# Mutating a helical minibinder against an XRE-family regulator

The surface covered by the starting binder lay mostly in the N-terminal half of the target, where helices and a connecting loop presented arginines and lysines among isoleucines and glutamates. The binder also reached a hydrophobic stretch near the C-terminus. The target was a DNA-binding transcriptional regulator with an XRE-family helix-turn-helix domain, from Lachnospiraceae, and the binder was a 92-residue minibinder.

Target sequence: MKYFDAEQIKIMGERIKNARIKSGLTQREVADELGVTSEMVIRIEKGKSACKTDHIFILCQLFNISADYLLYEKKMQEEKIANLKLDNMIDNLLQDVDEFEKNKIFRIIQLMLEKQPS

Starting binder: GVKEKEKQLKKLAKILAKLDKKLAKVRGLRRAKHQRVDELMENPTEENLMEALENVAVASLYHLQIKDILNKIDEVEYRMYQIKKEIAAILS

Modelled complex:
Amino acid sequence: MKYFDAEQIKIMGERIKNARIKSGLTQREVADELGVTSEMVIRIEKGKSACKTDHIFILCQLFNISADYLLYEKKMQEEKIANLKLDNMIDNLLQDVDEFEKNKIFRIIQLMLEKQPS
Amino acid sequence: GVKEKEKQLKKLAKILAKLDKKLAKVRGLRRAKHQRVDELMENPTEENLMEALENVAVASLYHLQIKDILNKIDEVEYRMYQIKKEIAAILS
């Protein structure tokens, strides 16, 4: 795997862990979804085993993330985020808020705005 | 030896069970807040929408607690994984 060296596998594992924690799931729950042992999820997150392609697809659906987030080098991802910084001021205030709560906040704000005469 | 490492695994399993129980409790509390939000949004008066926002904020605090518990669970599971590897190395 010339393009996926040990450093890339480690970075992918860290991103998988971060997405799992953000999604509020245990390693055992992810293992159940992937049909693997929890020990395998531990190894993937620690960068000791590469995540298989079909497992990447399942994780993207489970965590509601793009494959680009898991596969891209850390530097490329950080540059993409920086280019949207000004649009993300509200996201910075809500950074610890799960996507489910963010969607509820969005819907609540929509309903409040619908009641405004302007 | 193996017997000492097996005793360590049993102790860690008890700690993990307590963390699992705490996780389930906090998940239930977060779900209850989401359910209240859904109820309030069925009649979206300004007062109900403001109360819904308060319940979302509390649910977000429970989510932070969930993340803290998940990190503790990860630490325990990783230690159990290490001990299982040590036992396998002794027996091989």

All structures and binding outcomes here came from computation, not measurement. Each trial mutated the best design so far, initially the starting binder, and was compared with it.

## 1. p.Arg27Leu + p.Glu77Met

Binder Arg27, in the first helix, hydrogen-bonded to the backbone of target Gly24 and formed a salt bridge with target Glu29. Binder Glu77, in the second helix, packed against target Arg28 and paired with its charge.

The modelled interaction got much weaker, and the variant had no reliable docking position. Hydrophobic side chains cannot form salt bridges, which probably explained the loss, although the effects of the two mutations could not be separated.

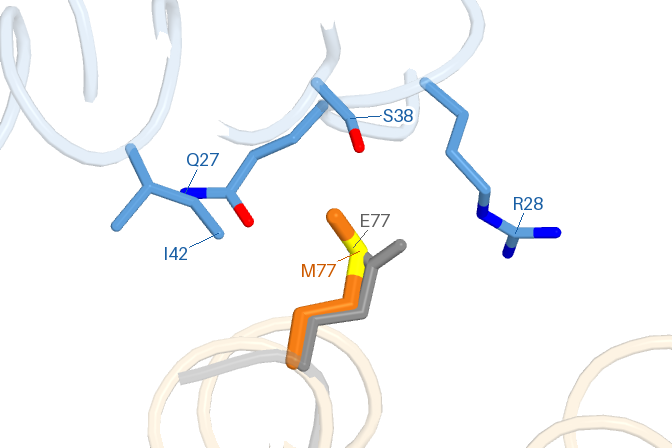
The p.Glu77Met variant overlaid on the earlier pose near target Gln27, Arg28, Ser38 and Ile42, with the old side chain gray, the new one orange and target residues blue. Dashes in these pictures mark polar contacts in a single prediction; only those that persist from model to model count as bonds in the text.

## 2. p.His34Tyr + p.Ile73Met

Binder His34, in the first helix, had no persistent contact with the target. Binder Ile73, in the second, only grazed target Thr26 and Arg28.

This pair was predicted to impair binding severely. No dependable pose emerged, and the sparse original contacts did not explain why or point to either mutation.

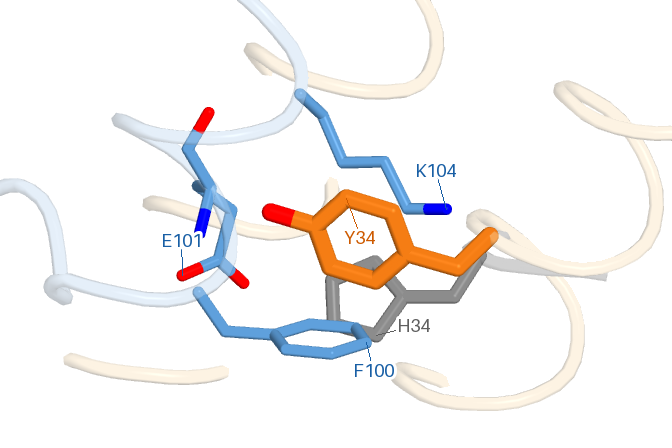
The p.His34Tyr variant overlaid on the earlier pose, with target Phe100, Glu101 and Lys104.

## 3. p.Gln8Glu

Binder Gln8 sat early in the first helix, without a lasting target contact. Predicted binding was essentially unchanged, and the mutation was not kept. Glutamate also stayed clear of the target, so its charge presumably had no partner there.

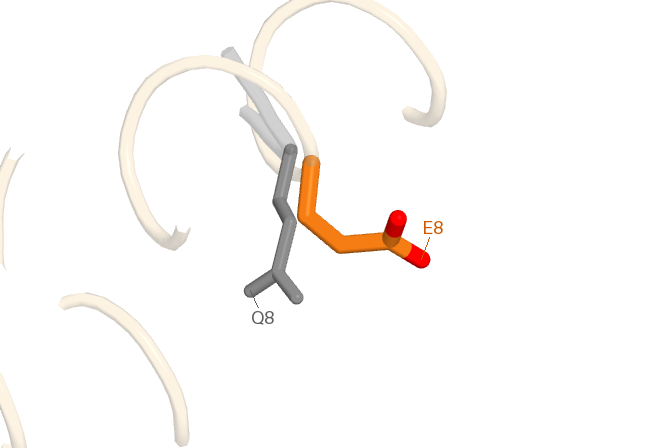
The p.Gln8Glu site, with no target residue near enough to draw.

## 4. p.Glu77Asn

This trial changed only binder Glu77, which lay against target Arg28 and formed a salt bridge with it.

The variant underperformed badly in silico and could not be placed on the target with confidence. Asparagine is polar, but shorter than glutamate and neutral. The result suggested that pairing with the arginine required negative charge, reach or both.

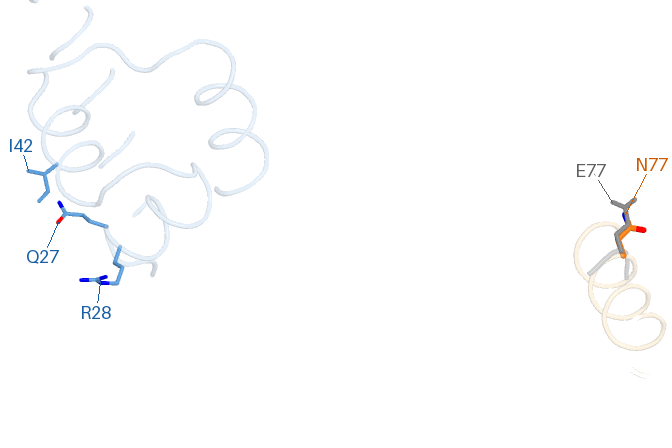
A close-up of p.Glu77Asn with target Gln27, Arg28 and Ile42.

## 5. p.His63Phe

In the binder's second helix, His63 hydrogen-bonded to the backbone of target Lys22.

The modelled interaction held about level, and histidine stayed. Phenylalanine could not make the hydrogen bond, but its ring rested against target Gly24 and Asp98. Either that packing compensated or the bond had contributed little.

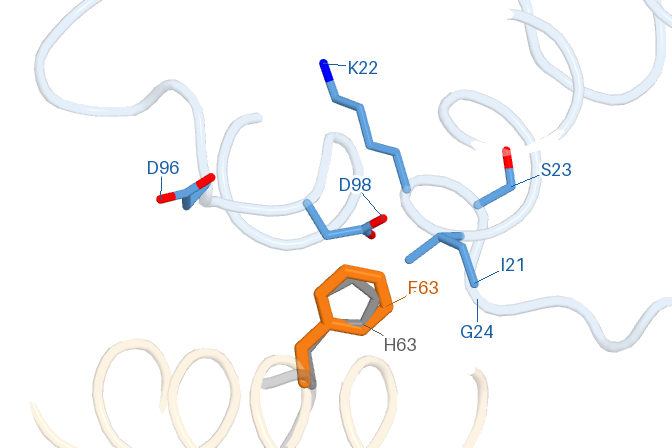
The p.His63Phe site among target Ile21, Lys22, Ser23, Gly24, Asp96 and Asp98.

## 6. p.Val56Ala

Binder Val56, in the second helix, made no consistent contact with the target.

The mutation was predicted to strengthen binding, and this variant became the best design so far. Alanine lightly brushed target Glu101, Ile105 and Ile108, too faintly to explain the gain. Alanine suits a helix better than beta-branched valine does, so the benefit may have arisen within the binder.

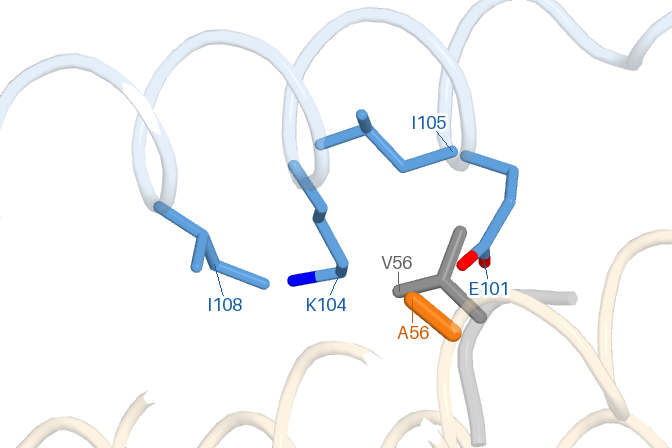
A close-up of p.Val56Ala beside target Glu101, Lys104, Ile105 and Ile108.

## 7. p.Met50Ile

Binder Met50, near the start of the second helix, packed against target Met112.

In silico the variant performed about as well as its parent, and it was set aside. Isoleucine only skimmed target Met112, while binder Leu53 took up packing there, perhaps offsetting the loss. Binder Lys85 also moved away from the like charge of target Arg43.

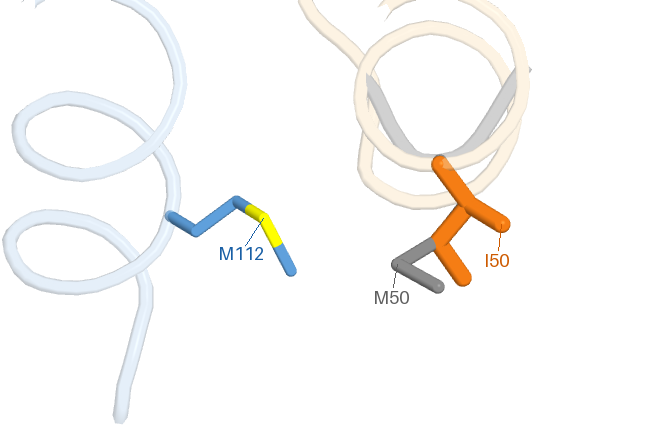
The p.Met50Ile site with target Met112.

## 8. p.Tyr81Trp

Late in the second helix, binder Tyr81 lay across target Glu39, Ile42 and Arg43.

The substitution was predicted to weaken binding. Tryptophan reached the same residues, but binder Tyr78, a helical turn away, lost its packing on target Ile42. The larger ring may have disturbed its neighbour's fit without gaining anything itself.

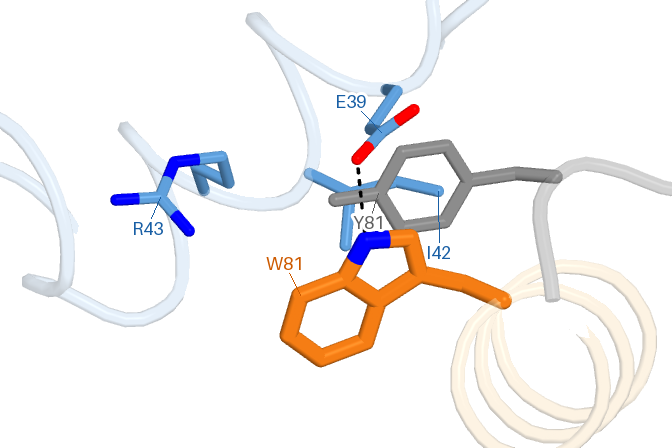
A close-up of p.Tyr81Trp against target Glu39, Ile42 and Arg43.

## 9. p.Ala56Val + p.Ser60Gln

These binder residues sat a turn apart in the second helix. Ala56 lightly touched target Glu101, Ile105 and Ile108, and Ser60 was in marginal contact with target Val97, Glu101 and Ile105.

With both replaced, the modelled interaction got weaker. Neither new side chain kept a steady target contact. Restoring valine undid the mutation from trial 6 and could have accounted for the decline, leaving glutamine's effect unclear.

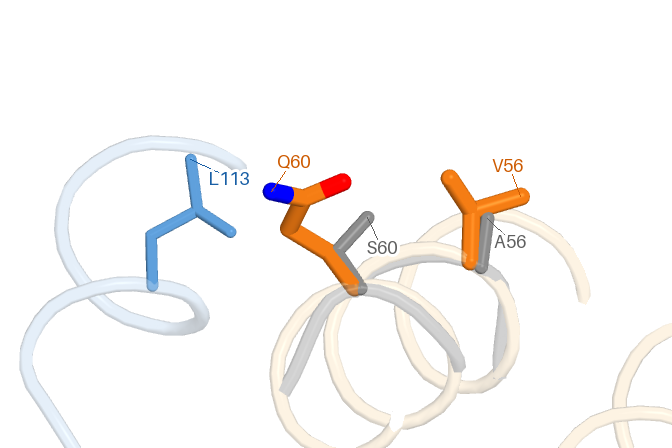
The p.Ala56Val + p.Ser60Gln sites with target Leu113, the old binder overlaid on the new pose.

## 10. p.Asp20Ser + p.Leu49Val

Binder Asp20 formed a salt bridge from the first helix to target Arg28. Binder Leu49, in the second helix, nestled against target Leu111 and Met112.

A large loss of binding was predicted. Serine had no stable contact, and valine barely reached target Ile108 and Met112. Binder Glu77 also stopped packing on target Arg28, and binder Lys84 lost its salt bridge with target Glu39. Removing an acidic partner of the arginine plausibly loosened the site, but the shorter hydrophobic side chain may have contributed too.

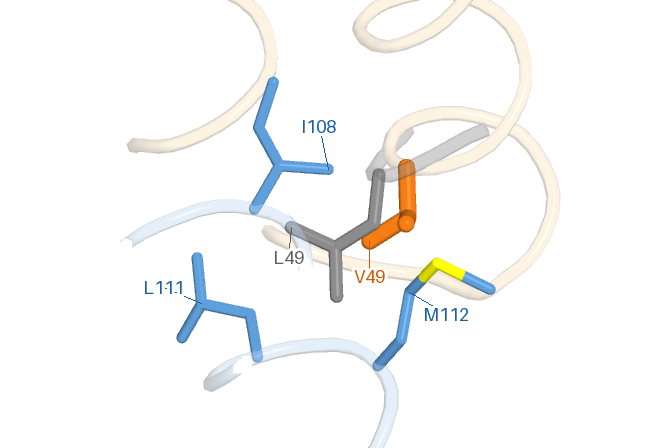
A close-up of p.Leu49Val with target Ile108, Leu111 and Met112.

## 11. p.Ala56Tyr + p.Ile73Leu

Both binder residues made only glancing contacts, Ala56 with target Glu101, Ile105 and Ile108, and Ile73 with target Thr26 and Arg28.

Predicted binding hardly shifted, and neither mutation was adopted. Tyrosine found no steady partner, leucine kept isoleucine's light contacts, and binder Asp74 gained packing against target Gln27. Unless the mutations offset each other, tolerance of tyrosine argued against small size as the reason alanine had helped.

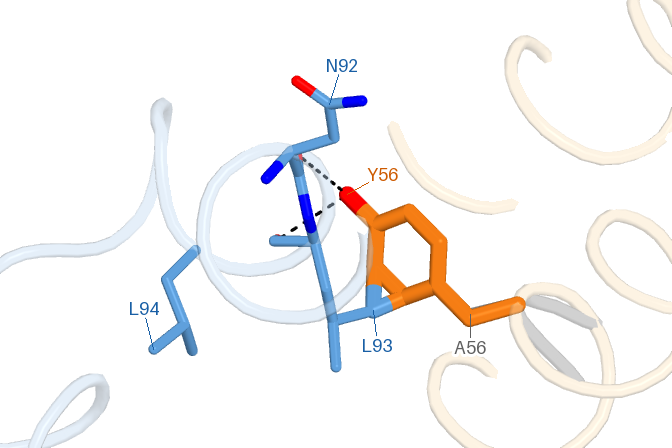
The p.Ala56Tyr site with target Asn92, Leu93 and Leu94, the old binder overlaid on the new pose.

## 12. p.Met41Lys + p.Lys67Met

Binder Met41, in the first helix, packed against target Arg107 and Ile108. Binder Lys67, in the second, rested on target Ile21 and formed a salt bridge with target Asp96.

The variant outperformed the best design so far in silico and replaced it. Binder Lys41 had no lasting target contact, while Met67 kept the packing on target Ile21 without the salt bridge. Binder Lys85 was also no longer close to target Arg43.

Methionine may have suited the isoleucine, and its positively charged surroundings, better than lysine did. The lost contacts with the target's C-terminal region were apparently dispensable. Neither mutation was tested alone, so the gain belonged to the pair.

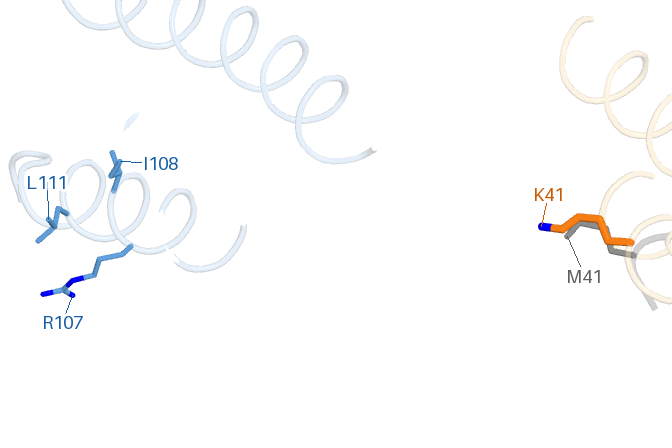
A close-up of p.Met41Lys with target Arg107, Ile108 and Leu111.

## 13. p.Asp74Tyr + p.Glu77Leu

Binder Asp74 formed a salt bridge with target Arg20, though it also lay near the like charge of target Glu45. A turn along the helix, binder Glu77 packed and paired with target Arg28.

The modelled interaction became far weaker, with no trustworthy pose. Both acids had faced arginines, and neither replacement could balance that charge. Since losing Glu77 alone had been very costly in trial 4, this result said little about Asp74 itself.

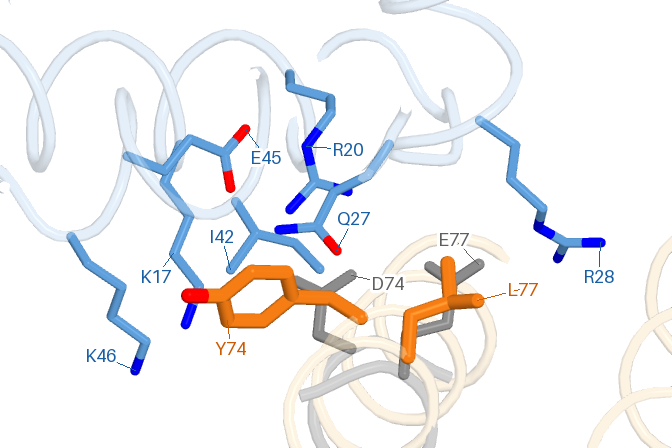
The p.Asp74Tyr + p.Glu77Leu variant overlaid on the earlier pose, with target Lys17, Arg20, Gln27, Arg28, Ile42, Glu45 and Lys46.

## 14. p.Glu77His

Here histidine replaced binder Glu77, the packing and salt-bridge partner of target Arg28.

The change was predicted to impair binding. Histidine merely brushed target Gln27 and Ile42, and binder Leu16 lost its packing on target Arg28. Binder Asp74 gained a salt bridge with target Lys17, evidently not enough to compensate. Like asparagine, methionine and leucine, histidine lacks a negative charge, the likeliest common cause of the losses.

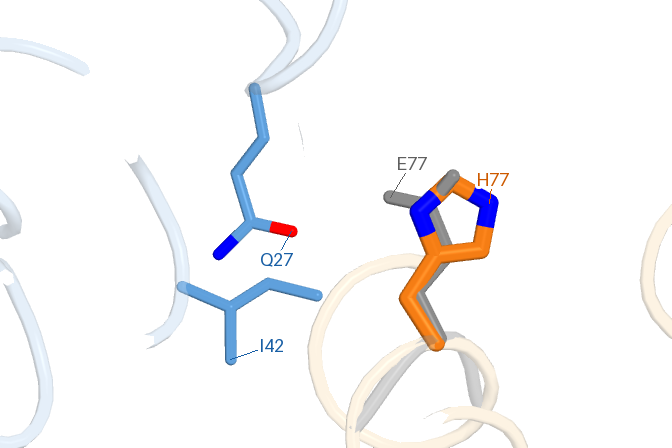
The p.Glu77His site with target Gln27 and Ile42, the old binder overlaid on the new pose.

## 15. p.Glu75Asp

Binder Glu75 lay in the second helix among interface residues but did not steadily touch the target. The modelled interaction stayed much the same, and glutamate was retained. Aspartate kept the charge and likewise had no partner, so side-chain length seemed to matter little here.

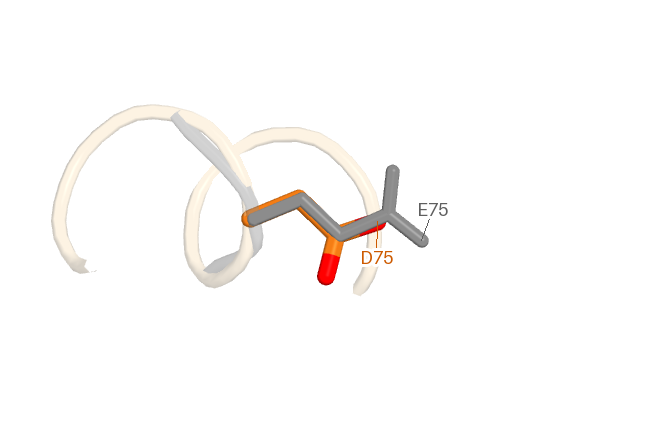
The p.Glu75Asp site, the old binder overlaid on the new pose, with no target residue within drawing range.

## 16. p.Asn71Gln

Binder Asn71, in the second helix, made faint contact with target Lys17 and Ile21.

No appreciable change in binding was predicted, and the mutation was not carried forward. Glutamine grazed the same residues, suggesting that a longer amide found nothing more to grip.

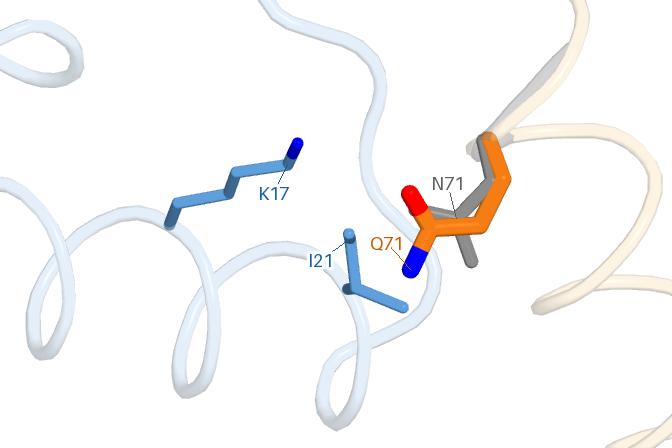
The p.Asn71Gln site with target Lys17 and Ile21, the old binder overlaid on the new pose.

## The best design and what this target wanted

The best design overall came from trial 12 and carried p.Met41Lys + p.Val56Ala + p.Lys67Met. It far outperformed the starting binder in silico, and its interface was predicted with confidence.

Final binder: GVKEKEKQLKKLAKILAKLDKKLAKVRGLRRAKHQRVDELKENPTEENLMEALENAAVASLYHLQIMDILNKIDEVEYRMYQIKKEIAAILS

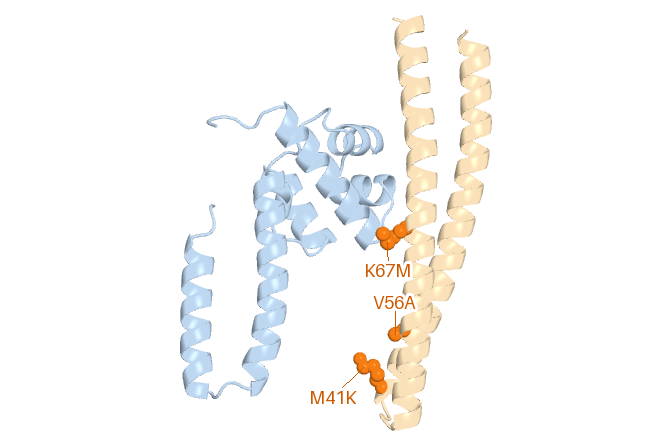
The final complex, with the target pale blue, the binder pale orange and side chains that differ from the start as orange spheres.

The predictions most clearly favored glutamate at binder position 77, facing target Arg28, with binder Asp20 and Leu16 engaging the same arginine. The final model also paired binder Asp74 with target Arg20, binder Arg27 with target Glu29, and binder Lys84 with target Glu39, though none of these was tested alone.

Hydrophobic packing complemented the charges. Binder Met67 and Leu70 covered target Ile21, with Leu70 extending over the loop from Gly24 to Thr26, while binder Tyr78 and Tyr81 shared target Ile42. The predictions favored methionine at binder position 67 when combined with lysine at 41, and alanine over valine at 56. They tolerated the changes tried at binder positions 8, 50, 63, 71 and 75, and the final interface centered on the target's N-terminal half.

The computed results argued against removing the acids facing target Arg28, enlarging binder Tyr81 to tryptophan, or combining p.His34Tyr + p.Ile73Met. Overall, they favored acidic side chains opposite the target's arginines and well-fitted hydrophobic or aromatic ones over its isoleucines.